An isoleucine on a helix of a Paenibacillus phosphopantetheine-binding protein offers a binder something greasy to grip, with a stretch of acidic residues close by. That protein is our target, and we start from a 93-residue minibinder. Every structure and outcome here comes from computation, with no affinity measured.

Target sequence: MLQTINETVLLILKRNLELDEGDSLELDDDLLLLGINSINFIRIVVDFETEFGFEFGEEELDYNLFRTAGKLIEYIENKLEGVA

Starting binder: SPSVAAMLAAGLTIEETLAVLKQDHFLLLYQIERRRKKLVVLQRELREARRSGDRERAEEAREEMEETREELEEYIEEAEEVLREIEALEALL

This is the structural model for those sequences.
Amino acid sequence: MLQTINETVLLILKRNLELDEGDSLELDDDLLLLGINSINFIRIVVDFETEFGFEFGEEELDYNLFRTAGKLIEYIENKLEGVA
Amino acid sequence: SPSVAAMLAAGLTIEETLAVLKQDHFLLLYQIERRRKKLVVLQRELREARRSGDRERAEEAREEMEETREELEEYIEEAEEVLREIEALEALL
């Protein structure tokens, strides 16, 4: 079964933020309130890079740029489409 | 990365020097995690190559795992050194 980018991003986020798989994570939920920090952000980024096959830019290794799942999805979509 | 002594001689404050070191440390942790994940992926590839009898692919995975382990050890040593520098400077505040 193929997963969408959205489904994959939400699964990776839930896993690393220690939310249950059945818990709702909305695209506009504030990830800081859900416990994102420098340490788990590193793991989240590396999981995305591994899963999607690209590397984050060093300037984008800052979880304050990605306060929501929606922001991460936008970034990933742009990287995968090659559109600047 | 520039040493603590070099940054202070260039006129950075202790707090400015700490900010540089903390960013360096964060980037080293990122490089460490990338190598850890790469080893997990390579271990899976090695198992698959062995199960399928693909000796060339298995040898390539083993070689890449060894290189990745060496890089990982170097990043860990560097991250530990940067952390010690951070702790030494924080003790001055």
């Amino acid at each position: 079964m193929l997963q969408t980018i959205n489904e994959t991003v939400l699964l990776i986020l839930k896993r690393n933020l220690e939310l249950d798989e059945g818990d709702s994570l909305e695209l506009d939920d504030d990830l800081l309130l859900l416990g994102i920090n420098s340490i788990n952000f590193i793991r989240i980024v590396v999981d995305f890079e591994t899963e999607f096959g690209f590397e984050f830019g060093e300037e984008e290794l800052d979880y304050n740029l990605f306060r929501t799942a929606g922001k991460l999805i936008e970034y990933i979509e742009n990287k995968l489409e090659g559109v600047a | 990365s520039p040493s603590v002594a070099a940054m202070l001689a260039a006129g950075l404050t202790i707090e400015e020097t700490l900010a540089v070191l903390k960013q360096d440390h964060f980037l080293l942790l990122y490089q460490i995690e990338r190598r850890r994940k790469k080893l997990v992926v390579l271990q899976r590839e090695l198992r698959e190559a062995r199960r399928s009898g693909d000796r060339e692919r298995a040898e390539e995975a083993r070689e890449e795992m060894e290189e990745t382990r060496e890089e990982l050890e170097e990043y860990i040593e560097e991250a530990e050194e940067v952390l010690r520098e951070i702790e030494a400077l924080e003790a001055l505040l």

The isoleucine is I42, and the binder's second helix lies across it. Binder residues F26, L29, Y30 and E33 cover a hydrophobic patch formed by the target's I42, V46 and L61, while R34 and K37 form salt bridges to the target's E55 and D47, respectively. All mutations are in the binder, and each mutant is made from and compared with the incumbent, the best design so far.

Problem: What does Y30V do on the second helix?

Solution: Predicted affinity rises, and the mutant becomes the incumbent. Tyrosine rests against the target's V46, E49 and L61 and hydrogen bonds to E49. Valine gives up that bond and settles against I42 and L61. A compact nonpolar group probably fits this patch well enough to outweigh the loss.

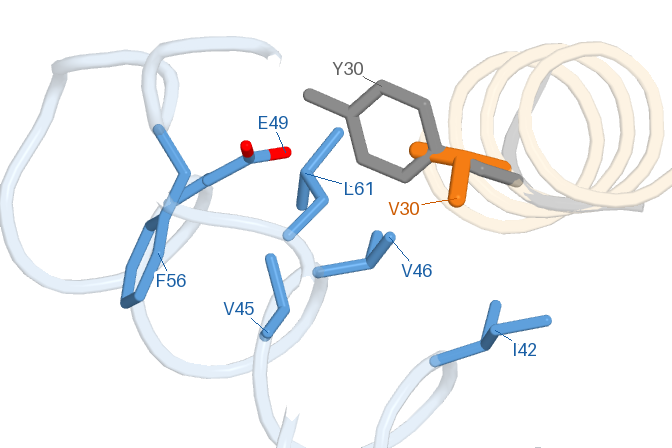
Y30V, with the old side chain in gray, the new one in orange, and target residues including I42, V46, E49 and L61 in blue. Only one of the repeated predictions is pictured each time, with dashes for its possible hydrogen bonds; the text goes by what most predictions agree on, which may be fewer bonds.

Problem: How does E33D/K37V fare, farther along the same helix?

Solution: It ranks far worse. The shorter aspartate keeps the target's I42 and V46 but loses R43. Valine still touches V46 and T50 but cannot replace lysine's salt bridge to D47. Elsewhere, binder L27 gains contact with L61, and binder R34 loses V46. Either mutation, or both, could be responsible.

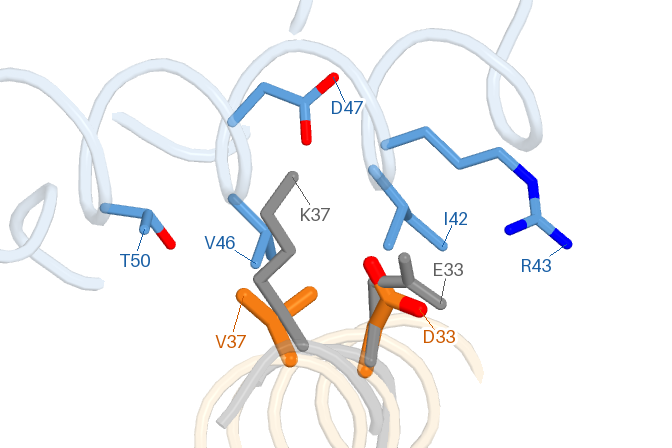
E33D/K37V beside target residues I42, R43, V46, D47 and T50.

Problem: What happens with E33V alone?

Solution: Predicted affinity falls. Valine preserves contact with the target's I42 and V46 but, like aspartate, misses R43. Glutamate's length may be the point: its methylene groups can lie on the hydrophobic surface while its acidic tip extends toward the arginine.

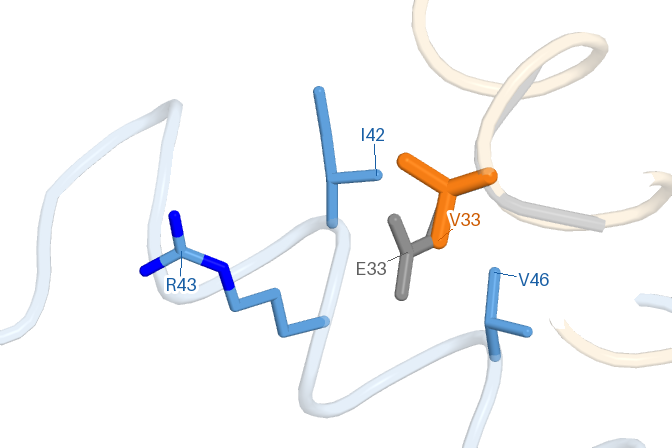
E33V with the target's I42, R43 and V46.

Problem: Does A9G, in the first helix, change anything?

Solution: The ranking stays about level, and the incumbent remains. Neither residue has a steady contact with the target. Glycine generally loosens a helix, but no clear cost appears here.

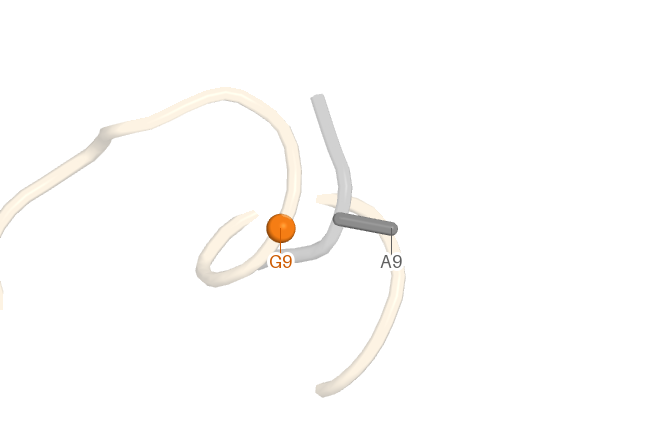
A9G, with no target residue close enough to draw.

Problem: What comes of A6S/Q23R, split between the first and second helices?

Solution: This mutant ranks better, and both mutations carry forward. Glutamine has no stable partner, whereas arginine hydrogen bonds to the target's backbone at E58 and L61. Its long side chain ends in donors well suited to backbone carbonyls. Position 6 stays out of the interface, so Q23R is the likelier contributor, though it is never tested alone.

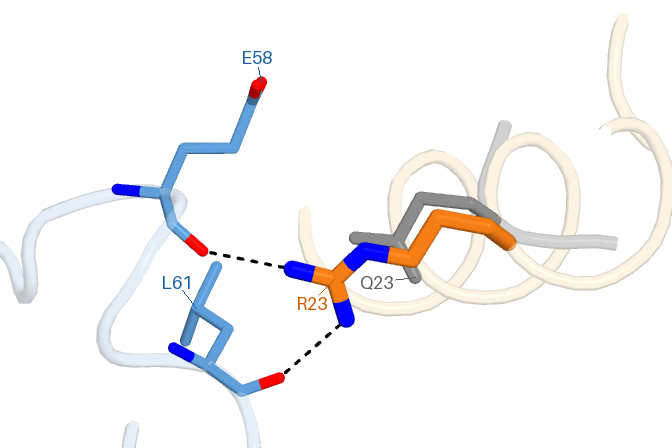
Q23R with target residues E58 and L61.

Problem: How does the new incumbent respond to E33V/E85W?

Solution: Its predicted affinity drops. Valine again holds the target's I42 and V46 while losing R43. Position 85, on the third helix, makes no lasting target contact before or after. The result matches E33V alone and says little about tryptophan.

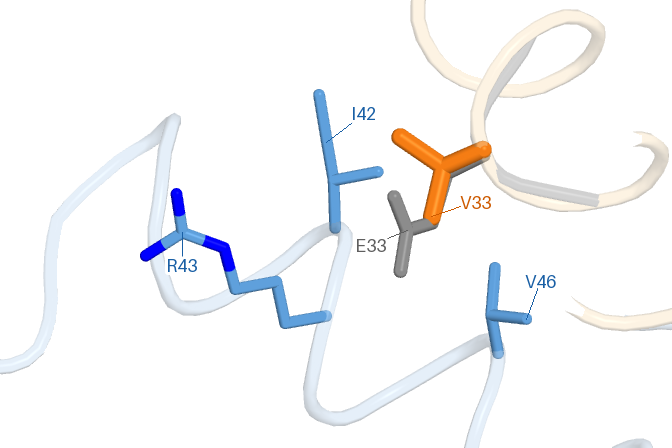
E33V alongside I42, R43 and V46 of the target.

Problem: What about T17A, early in the second helix?

Solution: Predicted affinity is essentially unchanged, and the mutation is left behind. Neither threonine nor alanine engages the target consistently, so removing the hydroxyl costs no interface contact.

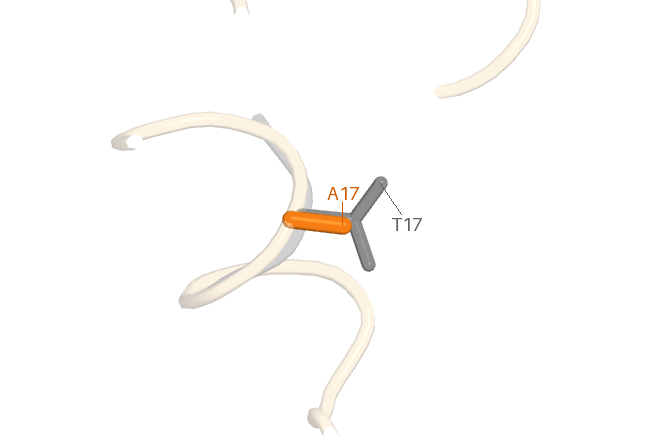
T17A, with no target residue near enough to show.

Problem: Where does L29F/V41N land?

Solution: Far below the incumbent in the ranking. Phenylalanine keeps leucine's contact with the target's I42 and adds I39, but binder F26 loses S38, and binder E33 and R34 both lose V46. Position 41 only grazes the target's T50 either way. The ring may nudge the helix out of place, although asparagine, a poor helix former, could share the blame.

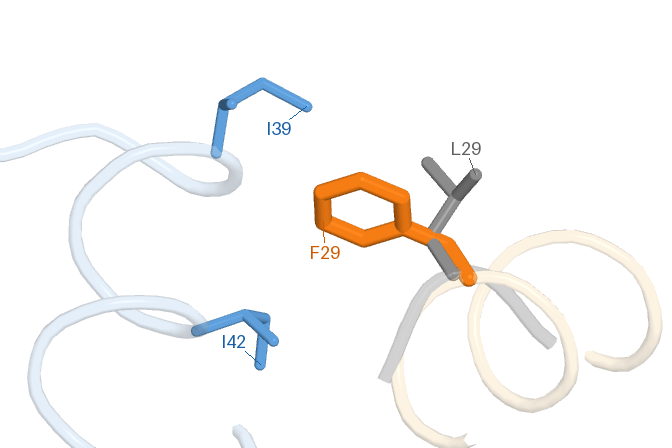
L29F with the target's I39 and I42.

Problem: What is the effect of V20A/E70V, on the second and third helices?

Solution: The mutant ranks about the same and is not kept. Neither position has a regular partner on the target, before or after, which may be why trimming one side chain and neutralizing another matters so little.

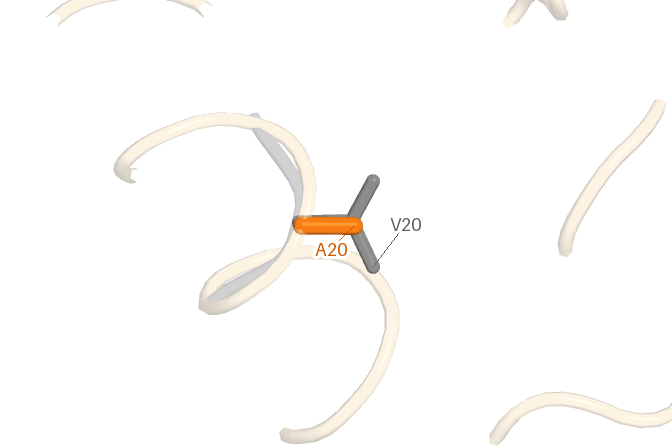
V20A, with no target residue within drawing range.

Problem: How does L29M/K37R compare?

Solution: Predicted affinity holds roughly steady, so the incumbent stays. Arginine reproduces lysine's contacts with the target's V46 and T50 and its salt bridge to D47. Methionine only brushes I42, where leucine sits snugly. Position 37 appears to accept either long, positive side chain, although opposing effects of the two mutations could be cancelling.

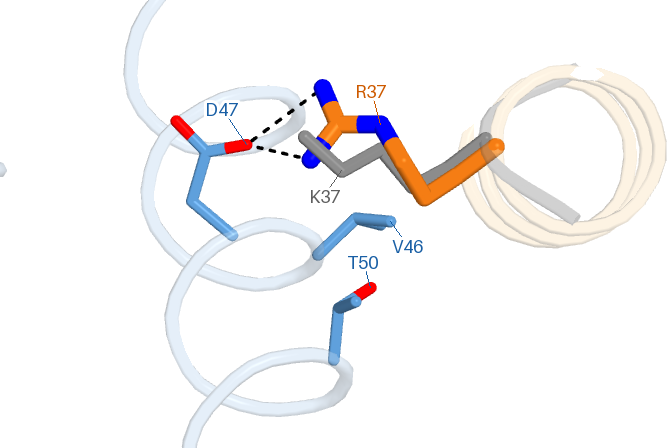
K37R with target residues V46, D47 and T50.

Problem: What follows from E33Q/V41F?

Solution: Predicted affinity falls sharply. In the incumbent, E33 lies against the target's I42, R43 and V46, and V41 skims T50. The mutant cannot be placed reliably on the target, so there are no new contacts to tell us whether the lost charge or the added bulk matters more.

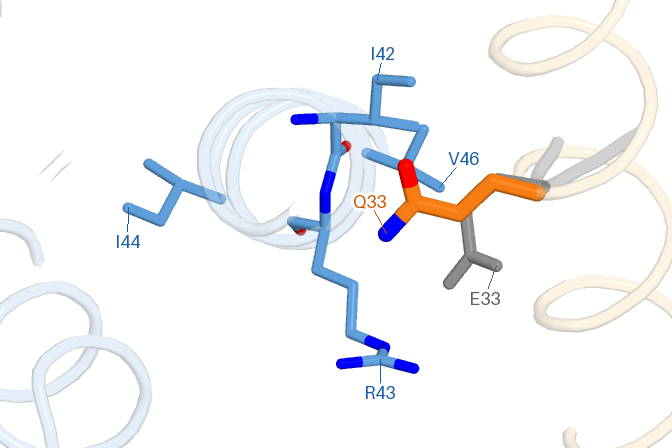
E33Q, laid onto the incumbent's pose, with target residues I42, R43, I44 and V46.

Problem: What if F26M/V30F moves an aromatic ring one turn along the helix?

Solution: The design ranks worse. At position 30, phenylalanine keeps valine's partners and adds the target's F41 and V45. But methionine barely reaches L61, where F26 covers S38, I42 and L61, and binder R23 loses its backbone hydrogen bonds. The extra packing apparently fails to repay those losses, though neither mutation is isolated.

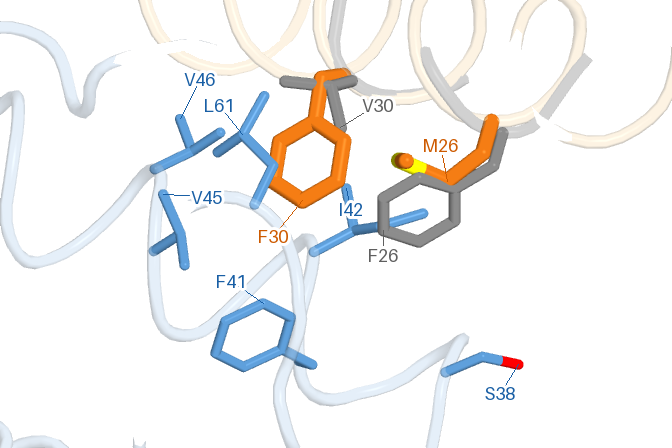
F26M/V30F among the target's S38, F41, I42, V45, V46 and L61.

Problem: What does R34A do?

Solution: It ranks far worse. The incumbent's R34 leans on the target's V46 and E55, forms salt bridges with E49 and E55, and hydrogen bonds to the backbone of F56. Alanine has neither the reach nor the charge for this, and the mutant has no dependable modelled position. Arginine thus appears to anchor the binder at the acidic edge of the patch.

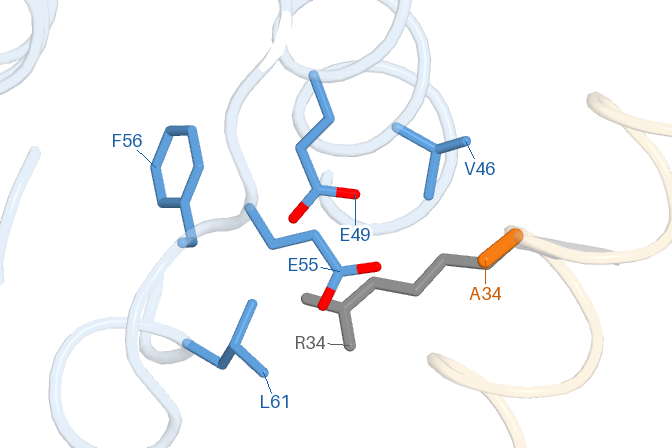
R34A, superimposed on the incumbent's pose, with target residues V46, E49, E55, F56 and L61.

Problem: How does E33I perform?

Solution: Predicted affinity goes down. Isoleucine touches the target's I42 and V46 but not R43, and binder R34 slips off V46. Aspartate, valine and isoleucine all miss R43, suggesting that neither negative charge nor hydrophobic bulk alone replaces glutamate.

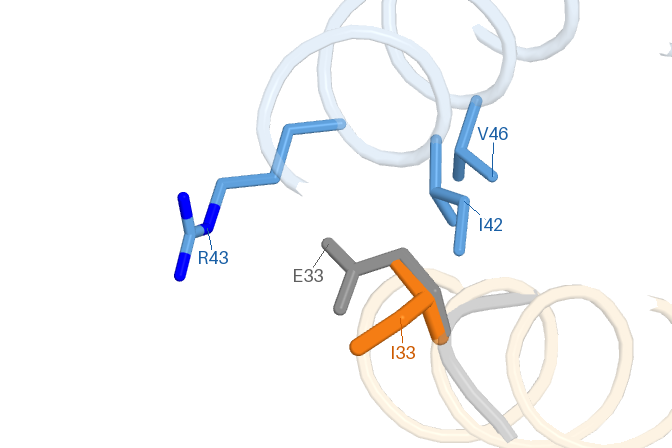
E33I next to the target's I42, R43 and V46.

Problem: What is the verdict on L27Q/K37F?

Solution: A steep fall in predicted affinity. The incumbent's L27 nestles against the target's E58 and L61, while K37 lies along V46 and T50 and pairs with D47. The mutant makes the first position polar and strips the second of its charge. Either could hurt, but its placement is too uncertain to read contacts from.

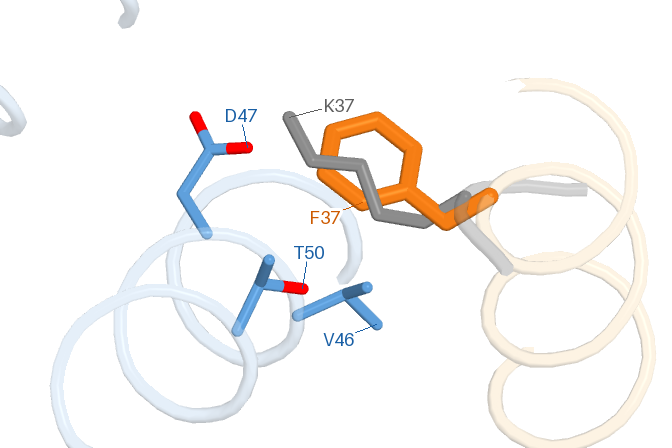
K37F with target residues V46, D47 and T50.

Problem: What happens when K37E/V41A reverses a charge and shortens a neighbor?

Solution: The mutant ranks worse. Glutamate keeps the target's V46, loses T50 and puts a negative charge near D47, probably turning attraction into repulsion. Alanine gives up valine's faint touch on T50, and binder R34 loses V46. Binder E33 gains a salt bridge to the target's R43, evidently too little to compensate.

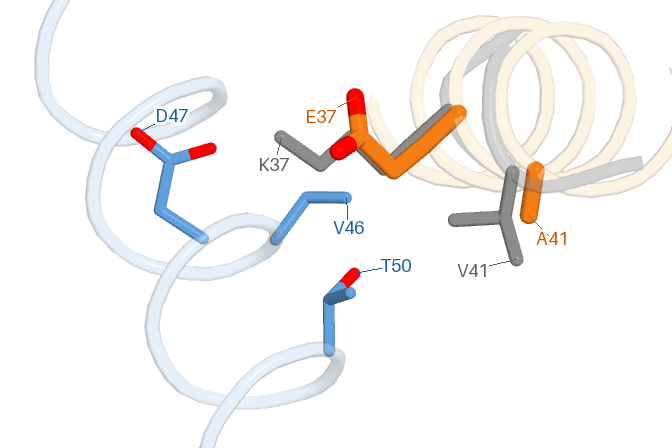
K37E/V41A beside the target's V46, D47 and T50.

Problem: What do the binder mutations L42G/R47D do, later in the second helix?

Solution: Predicted affinity rises, and this mutant takes over as incumbent. Neither position makes steady contact with the target in either form, so the contacts do not explain the gain, and neither mutation can be credited separately.

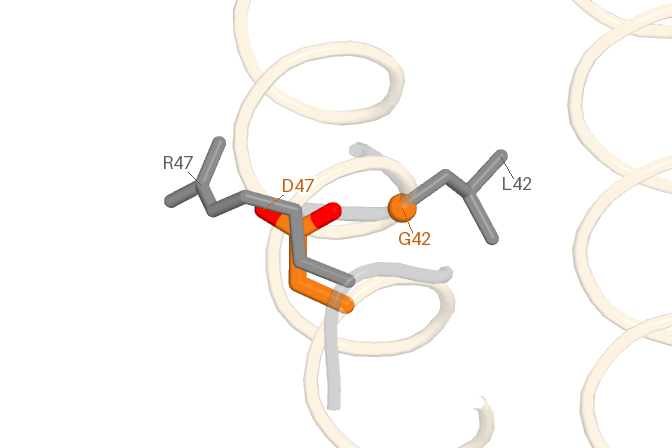
L42G/R47D, with no target residue close enough to appear.

The best design overall carries A6S/Q23R/Y30V/L42G/R47D. It ranks far better than the starting binder, and its interface is predicted with confidence.

Final binder: SPSVASMLAAGLTIEETLAVLKRDHFLLLVQIERRRKKLVVGQRELDEARRSGDRERAEEAREEMEETREELEEYIEEAEEVLREIEALEALL

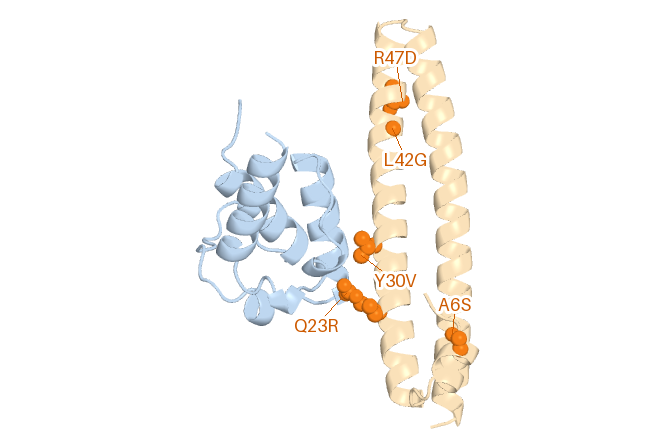
The whole final complex, with the target in pale blue, the binder in pale orange and side chains that differ from the start as orange spheres.

For this target, the predictions favor a helix that covers the hydrophobic patch of I42, V46 and L61 and secures its edges with long, charged side chains. The binder's nonpolar face uses an aromatic F26, leucines at 27 and 29, and a compact valine at 30, which outranks tyrosine. Mutants that add a ring at 29 or 30 gain local contacts but lose others and rank lower, although each carries a second mutation.

Around that face, the evidence is clearest for arginine at binder position 34, facing the target's E49 and E55, and glutamate at 33, spanning I42, V46 and R43. Paired mutations also point to lysine or arginine at 37, opposite the target's D47, and arginine at 23, reaching the backbone of E58 and L61. The predictions argue against truncating R34, putting short or branched residues at 33, removing the positive charge at 37, or adding bulk that costs neighboring residues their contacts.